# A nanobody at the helical face of a DUF7281 domain

One leucine stands apart in this binding site: it lies in a loop, whereas the other target residues around it belong to helices, rich in glutamine and aliphatic side chains. The target is a DUF7281 domain-containing protein from Pseudoalteromonas, possibly a single domain of it, and the binder is a nanobody of 113 residues. Binding has not been measured, and every structure and effect described here is a computed prediction.

Target sequence: MYSKGAKALQAAWLATKKPMIYFGDFDAKGVSIAMHEHYSSILLPSFNLVEQHATAAMLPDKQLPFIAKIQKYKVSSAFQPYLQLLCQQLKSLRQQRMQNLPLVAIFLRG

Starting nanobody: QVQLQESGGGLVQPGGSLRLSCAASGTYIRAADMGWYRQAPGKERELVASISILGSTKYAESVEGRFTISRDNVKNTLYLQMNSLKPEDTAMYYCRDTIFGSWGQGTQVTVSS

Backbone model:
């Protein structure tokens, strides 16, 4: 399916694809990417597991511009506590630390 | 759990100064859009001053030039320096994360001769 201009073509491709689930590091940059690239969900452990395993971000000052952006998104009730963990506690969870944890798709938008 | 504790209020004469403090735990002031709000008896709470994550500040017109919001990221504390105080500044003052925060008990400022 081909359309006018690169942005219109990208939008058409996204509209015809299966629901998009983002799978990557759980940090403010990753959430920003998932929101801007129109992912429907993020693949994460349950909140209790994320809270248990999350650690301080390695370079928290590099996350601040993304936190400034993502804190204003209207997110699903299921994702709200994940957003608060990132923004208020500056914690993250690298993808490699999720390898032995059960994962679920968490809807981003309400 | 995020906890914000306001302090520094009190009774002051018109023209005087006070510095309010907001000690934070369970969150990082440097990573939040923070604000000072006030509520006078019988009135709605209003934003007095805010500071964004990136350091941009905004003030209510009624306090601009007299109040200064600042923060100390090492002490994890938000401040409001209030100069040239007027009786209409009398209110309960609250600090708050403007996006995620809930309301605390605040600190009372009373400007009276």
């Amino acid at each position: 399916m081909y359309s006018k201009g690169a942005k219109a073509l990208q939008a058409a491709w996204l509209a015809t694809k299966k629901p998009m689930i983002y799978f990557g590091d759980f940090d403010a940059k990753g959430v920003s990417i998932a929101m801007h690239e129109h992912y429907s969900s993020i693949l994460l452990p349950s909140f209790n597991l994320v809270e248990q395993h999350a650690t301080a971000a390695m370079l928290p000052d590099k996350q601040l511009p993304f936190i400034a952006k993502i804190q204003k998104y209207k997110v699903s009730s299921a994702f709200q506590p994940y957003l608060q963990l990132l923004c208020q506690q500056l914690k993250s969870l690298r993808q490699q630390r999720m390898q032995n944890l059960p994962l679920v798709a968490i809807f981003l938008r309400g | 759990q995020v906890q914000l504790q306001e302090s520094g209020g009190g009774l002051v004469q018109p023209g005087g100064s006070l510095r309010l403090s907001c000690a934070a735990s369970g969150t990082y002031i440097r990573a939040a859009d923070m604000g000072w709000y006030r509520q006078a008896p019988g009135k709605e709470r209003e934003l007095v001053a805010s500071i964004s994550i990136l350091g941009s500040t905004k003030y209510a017109e009624s306090v601009e030039g007299r109040f200064t919001i600042s923060r100390d990221n090492v002490k994890n504390t938000l401040y409001l320096q209030m100069n040239s105080l007027k009786p209409e500044d009398t209110a309960m003052y609250y600090c708050r994360d403007t996006i995620f925060g809930s309301w605390g008990q605040g600190t009372q400022v009373t400007v009276s001769s």

Numbering runs sequentially along each chain and follows no antibody scheme. Every mutation is in the binder, and each variant is compared with its parent sequence, the best design up to that point.

## CDR1 and the surface around Leu90

Seemingly, the Ala31Leu variant's predicted affinity is far lower than that of the starting sequence. Ala31, in CDR1, rests against the target's Leu90, and with leucine in its place the complex cannot be modelled reliably. Leucine is a natural partner for another leucine, so the likely difficulty is bulk: a methyl group may be all that fits comfortably.

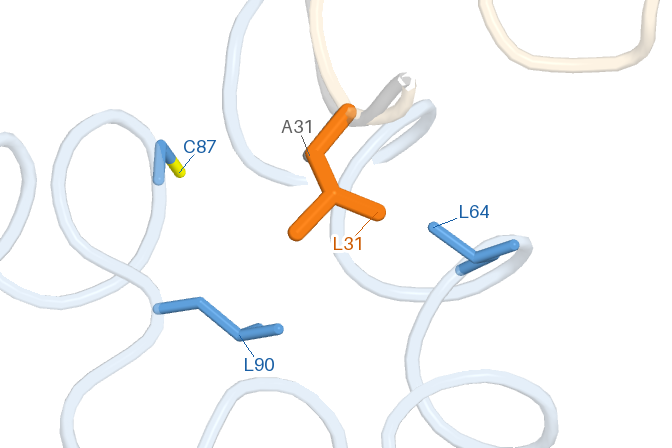
Ala31Leu near Leu64, Cys87 and Leu90, with the old side chain in gray, the new one in orange and target residues in blue. The close-ups each come from a single predicted structure, whose polar contacts are dashed; only those that persist from model to model count as bonds in the text.

With Ala31Gln and Asp33Tyr, computed binding comes out much weaker than for the parent sequence. The binder's Asp33, also in CDR1, normally hydrogen-bonds to the target's Gln71. The variant replaces that compact carboxylate with a large ring while enlarging position 31, and no dependable binding geometry emerges. Either mutation could be responsible.

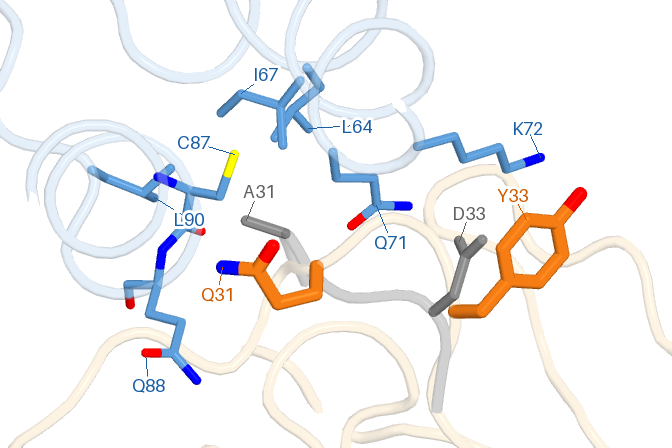
Asp33Tyr and Ala31Gln, laid onto the parent's pose, near Gln71, Lys72 and Leu90.

Carrying Tyr28Asn and Phe100Leu, the binder is predicted to underperform the parent sequence by a wide margin. Tyr28 of CDR1 lies against the target's Gln89 and Leu90, while Phe100 of CDR3 spreads across Gln71, Leu83, Gln84, Cys87 and Gln88. Without these rings the binder's placement is uncertain. Lost aromatic surface is a plausible cause, although the two contributions cannot be separated.

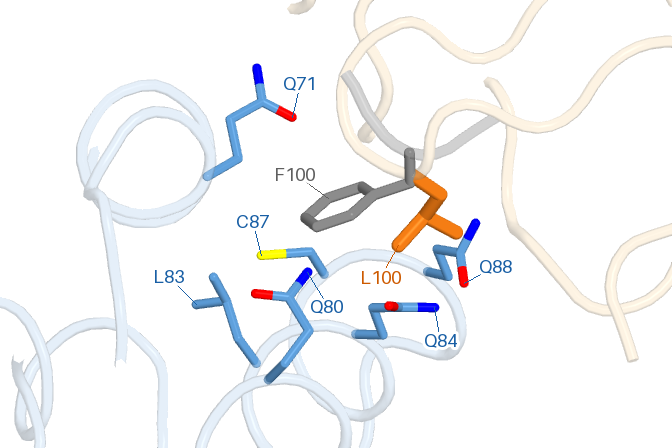
Phe100Leu, laid onto the parent's pose, among Gln71, Leu83, Gln84, Cys87 and Gln88.

If Gly26Pro and Tyr28Ser are made together, modelled binding goes down. Gly26 only grazes the target's Gln88 and Gln89, and proline keeps no lasting contact. Serine merely brushes Gln88 and Leu90, and the binder's framework residue Val2 leaves Gln88. A stiffer backbone, a smaller side chain or both appear to loosen this edge.

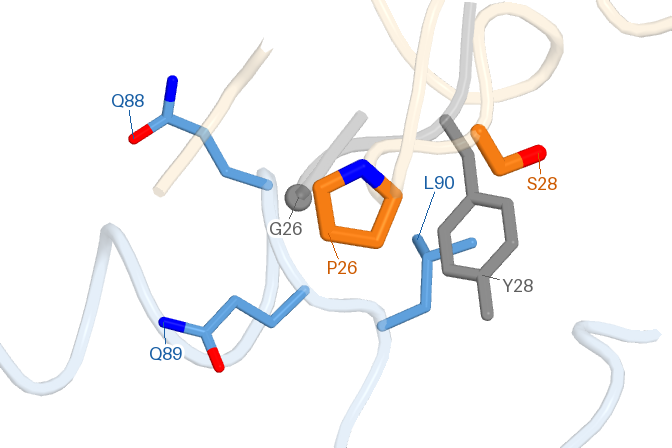
Tyr28Ser and Gly26Pro beside Gln88, Gln89 and Leu90.

## Lys72 and the CDR1 edge

The predicted effect of Ser52Glu, judged against the parent sequence, is an improvement. Ser52, in CDR2, has no stable partner on the target, but the longer, negatively charged glutamate forms a salt bridge with Lys72. The binder's Asp33 now pairs with that lysine too, suggesting a small acidic site around its positive charge. This variant becomes the parent sequence.

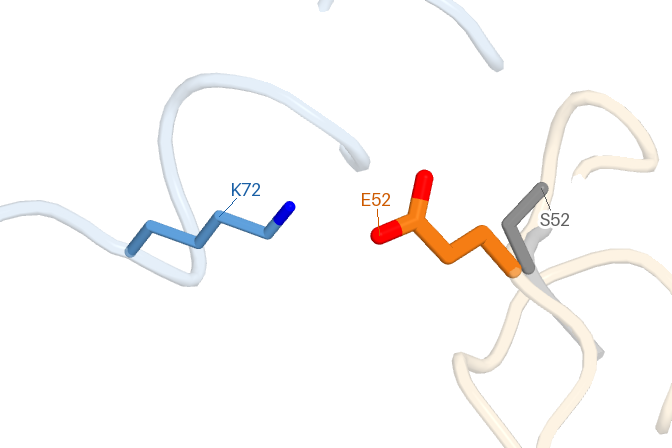
Ser52Glu beside the target's Lys72.

The Tyr28Thr variant's computed binding roughly parallels that of the parent sequence. In this parent Tyr28 rests on the target's Leu90 alone, and threonine preserves the contact, perhaps through its methyl group. A ring therefore seems dispensable here, but with no clear gain the tyrosine stays.

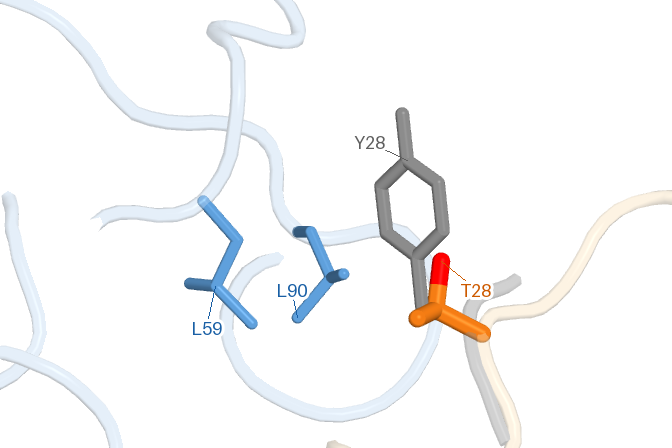
Tyr28Thr near Leu59 and Leu90.

The Glu52Trp variant's predicted affinity is lower than the parent's. Tryptophan finds no lasting contact, and the salt bridges from both Glu52 and Asp33 to the target's Lys72 disappear. The binder's Leu54 gains contact with Leu64, apparently without compensating. Since serine and tryptophan both trail glutamate, charge probably matters more than size at this position.

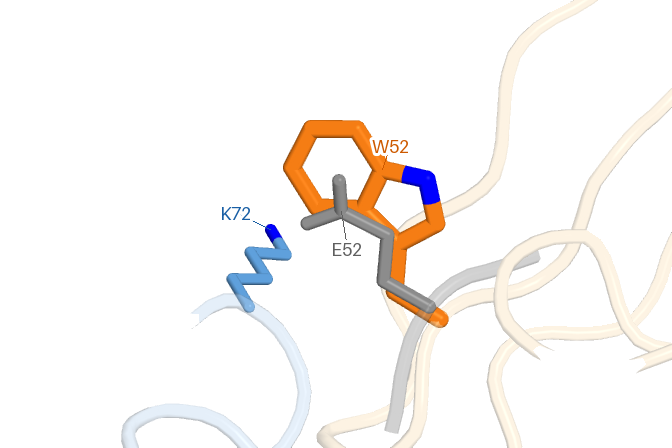
Glu52Trp beside the target's Lys72.

With Gly26Trp and Tyr28Glu, modelled binding comes out weaker than for the parent sequence. Locally, much is gained: Trp26 lies against the target's Gln88 and Gln89, while Glu28 contacts Gln89 and Leu90 and forms a main-chain hydrogen bond with Gln88. The binder's Arg30 and Leu54 also reach Leu90 and Leu64, respectively. However, Thr27 loses its hydrogen bond to the Gln88 backbone, and Asp33 and Glu52 both release Lys72. The new contacts may shift the binder at the expense of more valuable ones.

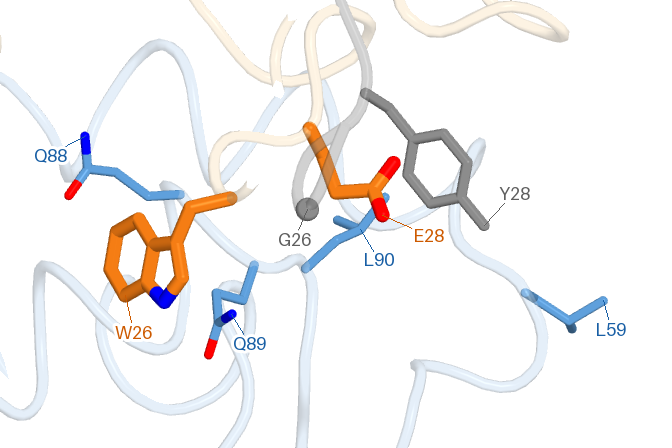
Tyr28Glu and Gly26Trp near Gln88, Gln89 and Leu90.

Bearing Tyr28Arg and Ala31Leu, the binder is predicted to fall far short of the parent sequence. Both original residues touch the target's Leu90, and the variant yields no trustworthy model of the complex. This echoes Ala31Leu alone, though the arginine may contribute.

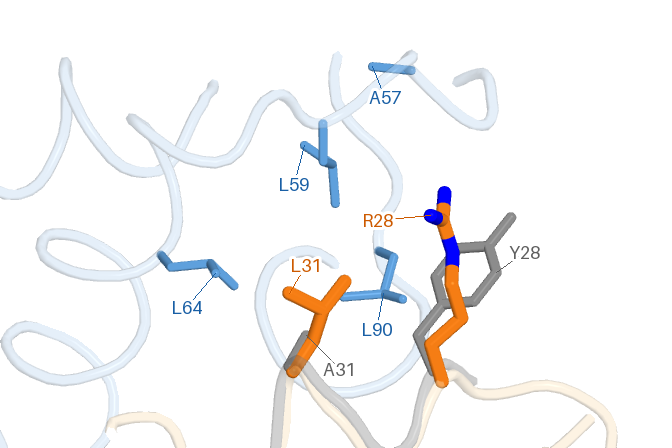
Ala31Leu and Tyr28Arg near Leu59, Leu64 and Leu90.

## The Gln71 and Leu90 contacts

When Thr57Ile and Ile99Val are introduced, computed binding goes up. Position 57, in CDR2, has no steady contact with the target before or after. In CDR3, Val99 lies against the target's Gln71 just as isoleucine does, despite being one carbon smaller. The contacts do not explain the gain or assign it to either mutation. Both are carried into the new parent sequence.

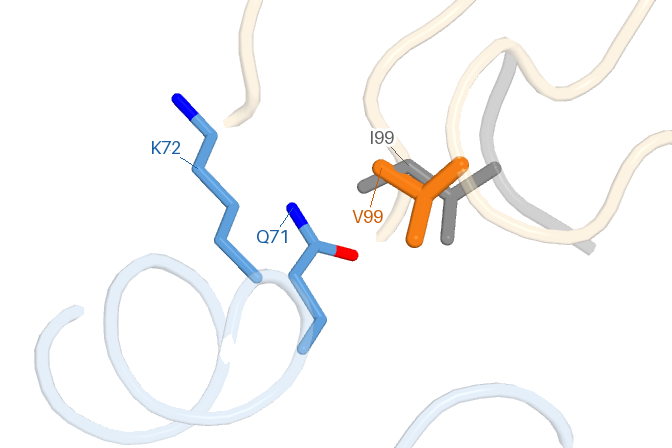
Ile99Val beside Gln71 and Lys72.

The predicted effect of Tyr28Asn with Ala31Leu is a large reduction in binding. In the current parent Tyr28 covers the target's Gln89 and Leu90, whereas asparagine holds neither. Leu31 touches Leu64 as well as Leu90, yet this variant fares as poorly as the others with leucine there. Touching more of the target evidently need not mean fitting it better.

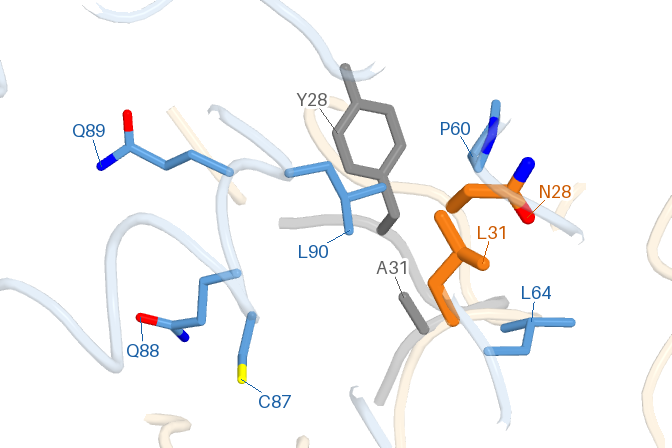
Ala31Leu and Tyr28Asn near Leu64, Gln89 and Leu90.

The modelled binding of the variant with Tyr28Arg and Val99Ile underperforms that of the parent sequence. Arginine keeps contact with the target's Leu90 but loses Gln89, while the restored isoleucine meets Gln71 as valine does. The visible difference is at position 28, but this pair cannot apportion the loss.

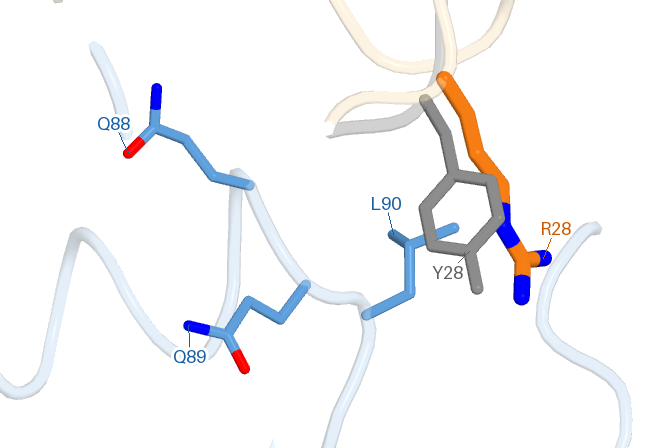
Tyr28Arg, from the double variant, beside Gln88, Gln89 and Leu90.

With Tyr28Arg alone, the predicted affinity is also lower than the parent's. Again the target's Leu90 is retained and Gln89 is lost. Arginine thus suffices for a decline, and the preceding variant says little about position 99. Threonine is tolerated while touching only Leu90, so arginine's charge or flexibility beside that nonpolar residue may matter more than the missing glutamine contact.

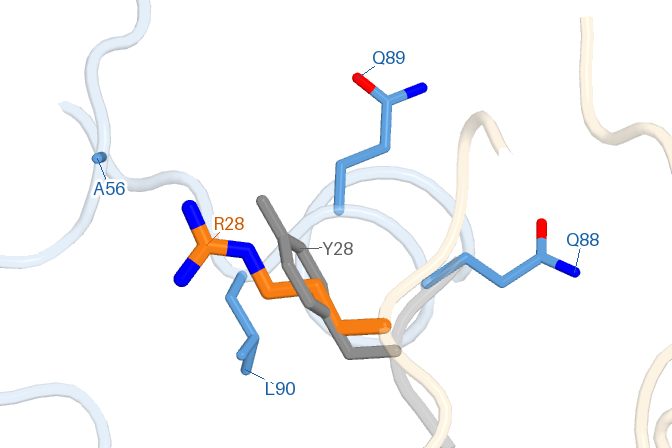
Tyr28Arg on its own, near Gln88, Gln89 and Leu90.

## The Leu64 helix and the CDR3 contact

With Ile53Val, computed binding comes out about equal to that of the parent sequence. Ile53, in CDR2, sits on a hydrophobic patch formed by the target's Leu64, Ile67 and Ala68. Valine no longer reaches Ile67 but keeps the others, which seems sufficient. Isoleucine is retained.

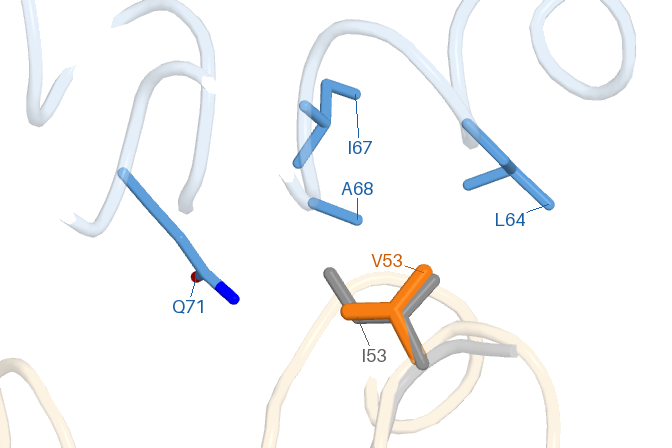
Ile53Val against Leu64, Ile67 and Ala68.

Given Ala31Val and Phe100Asn, the binder is predicted to perform far below the parent sequence. A branched side chain replaces the methyl group beside the target's Leu90, and a small amide replaces the ring spanning Gln71 to Gln88. The binder cannot be positioned with confidence. Crowding and lost nonpolar surface are both plausible causes.

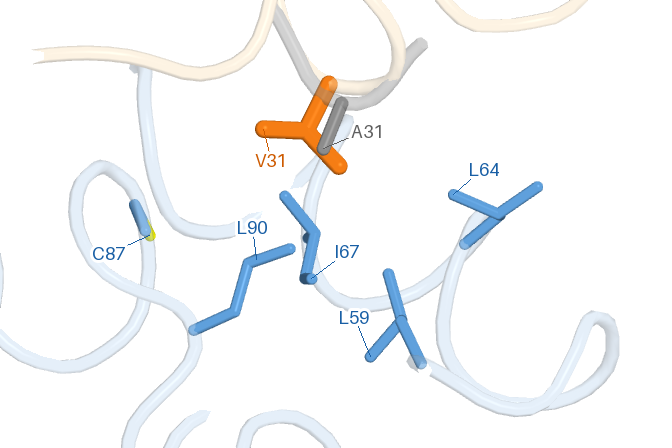
Ala31Val near Leu64, Cys87 and Leu90.

If Val99Pro is made, modelled binding goes down. Proline still touches the target's Gln71, and the binder's Asp97 even gains a hydrogen bond to Gln88, so the contacts do not account for the decline. Proline restricts the backbone and lacks an amide hydrogen, which may disturb CDR3 next to Phe100.

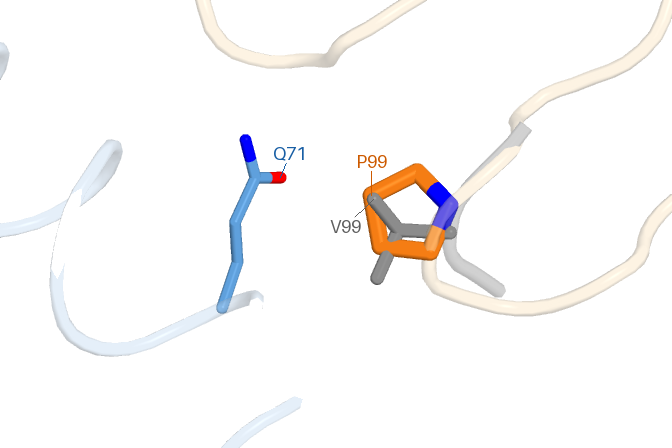
Val99Pro beside the target's Gln71.

The predicted effect of Leu54Met with Thr98Ile is an improvement over the parent sequence. In CDR2, Leu54 touches the target's Ala68, whereas the longer, more flexible methionine settles against Leu64 and Pro65. Position 98, in CDR3, has no stable contact in either form, and the binder's Thr27 loses its hydrogen bond to the Gln88 backbone. A better hydrophobic fit is a reasonable inference, but an indirect effect of Ile98 cannot be excluded. Both mutations are kept.

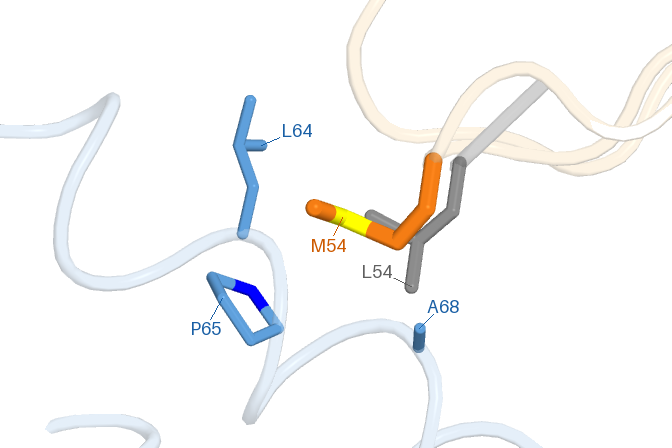
Leu54Met near Leu64, Pro65 and Ala68.

## What the target asks of a binder

This last variant is the best overall. It combines Ser52Glu, Leu54Met, Thr57Ile, Thr98Ile and Ile99Val, has a confidently modelled interface, and is predicted to bind far better than the starting nanobody.

Final nanobody: QVQLQESGGGLVQPGGSLRLSCAASGTYIRAADMGWYRQAPGKERELVASIEIMGSIKYAESVEGRFTISRDNVKNTLYLQMNSLKPEDTAMYYCRDIVFGSWGQGTQVTVSS

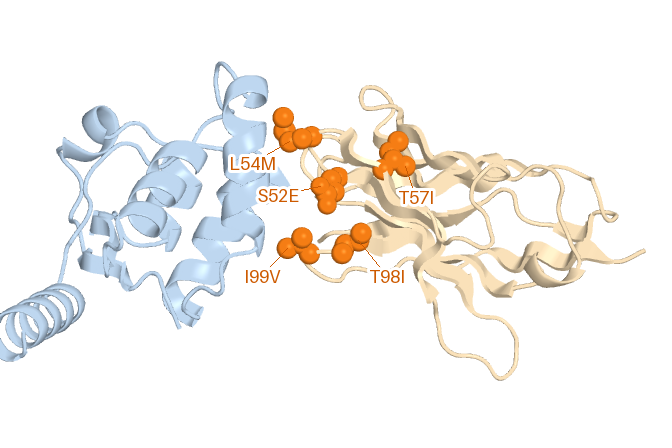
The final complex, with the target in pale blue, the binder in pale orange and side chains that differ from the start as orange spheres.

The predictions favor a small residue at binder position 31, against the target's Leu90. Beside it, position 28 takes tyrosine or, in the one background tested, threonine, while Thr27 rests on Gln88. Phe100 covers the target's Gln71, Gln84, Cys87 and Gln88 and appears worth preserving, although it is never changed alone.

Acidic side chains suit the region around the target's Lys72. In the final model the binder's Asp33 pairs with it and hydrogen-bonds to Gln71. Glutamate is preferred at position 52, though its own salt bridge is not among the final model's steady contacts.

The target's patch from Leu64 to Ala68 suits nonpolar residues, with isoleucine or valine at binder position 53 and methionine at 54. Val99 lies against the target's Gln71 and Lys72. Met54 and Val99 each arrive together with an isoleucine that makes no steady contact, so their individual value remains uncertain.

The predictions argue against enlarging Ala31, and against arginine at 28, tryptophan at 52 and proline at 99. They also discourage remodelling the CDR1 edge in ways that cost the salt bridges to the target's Lys72.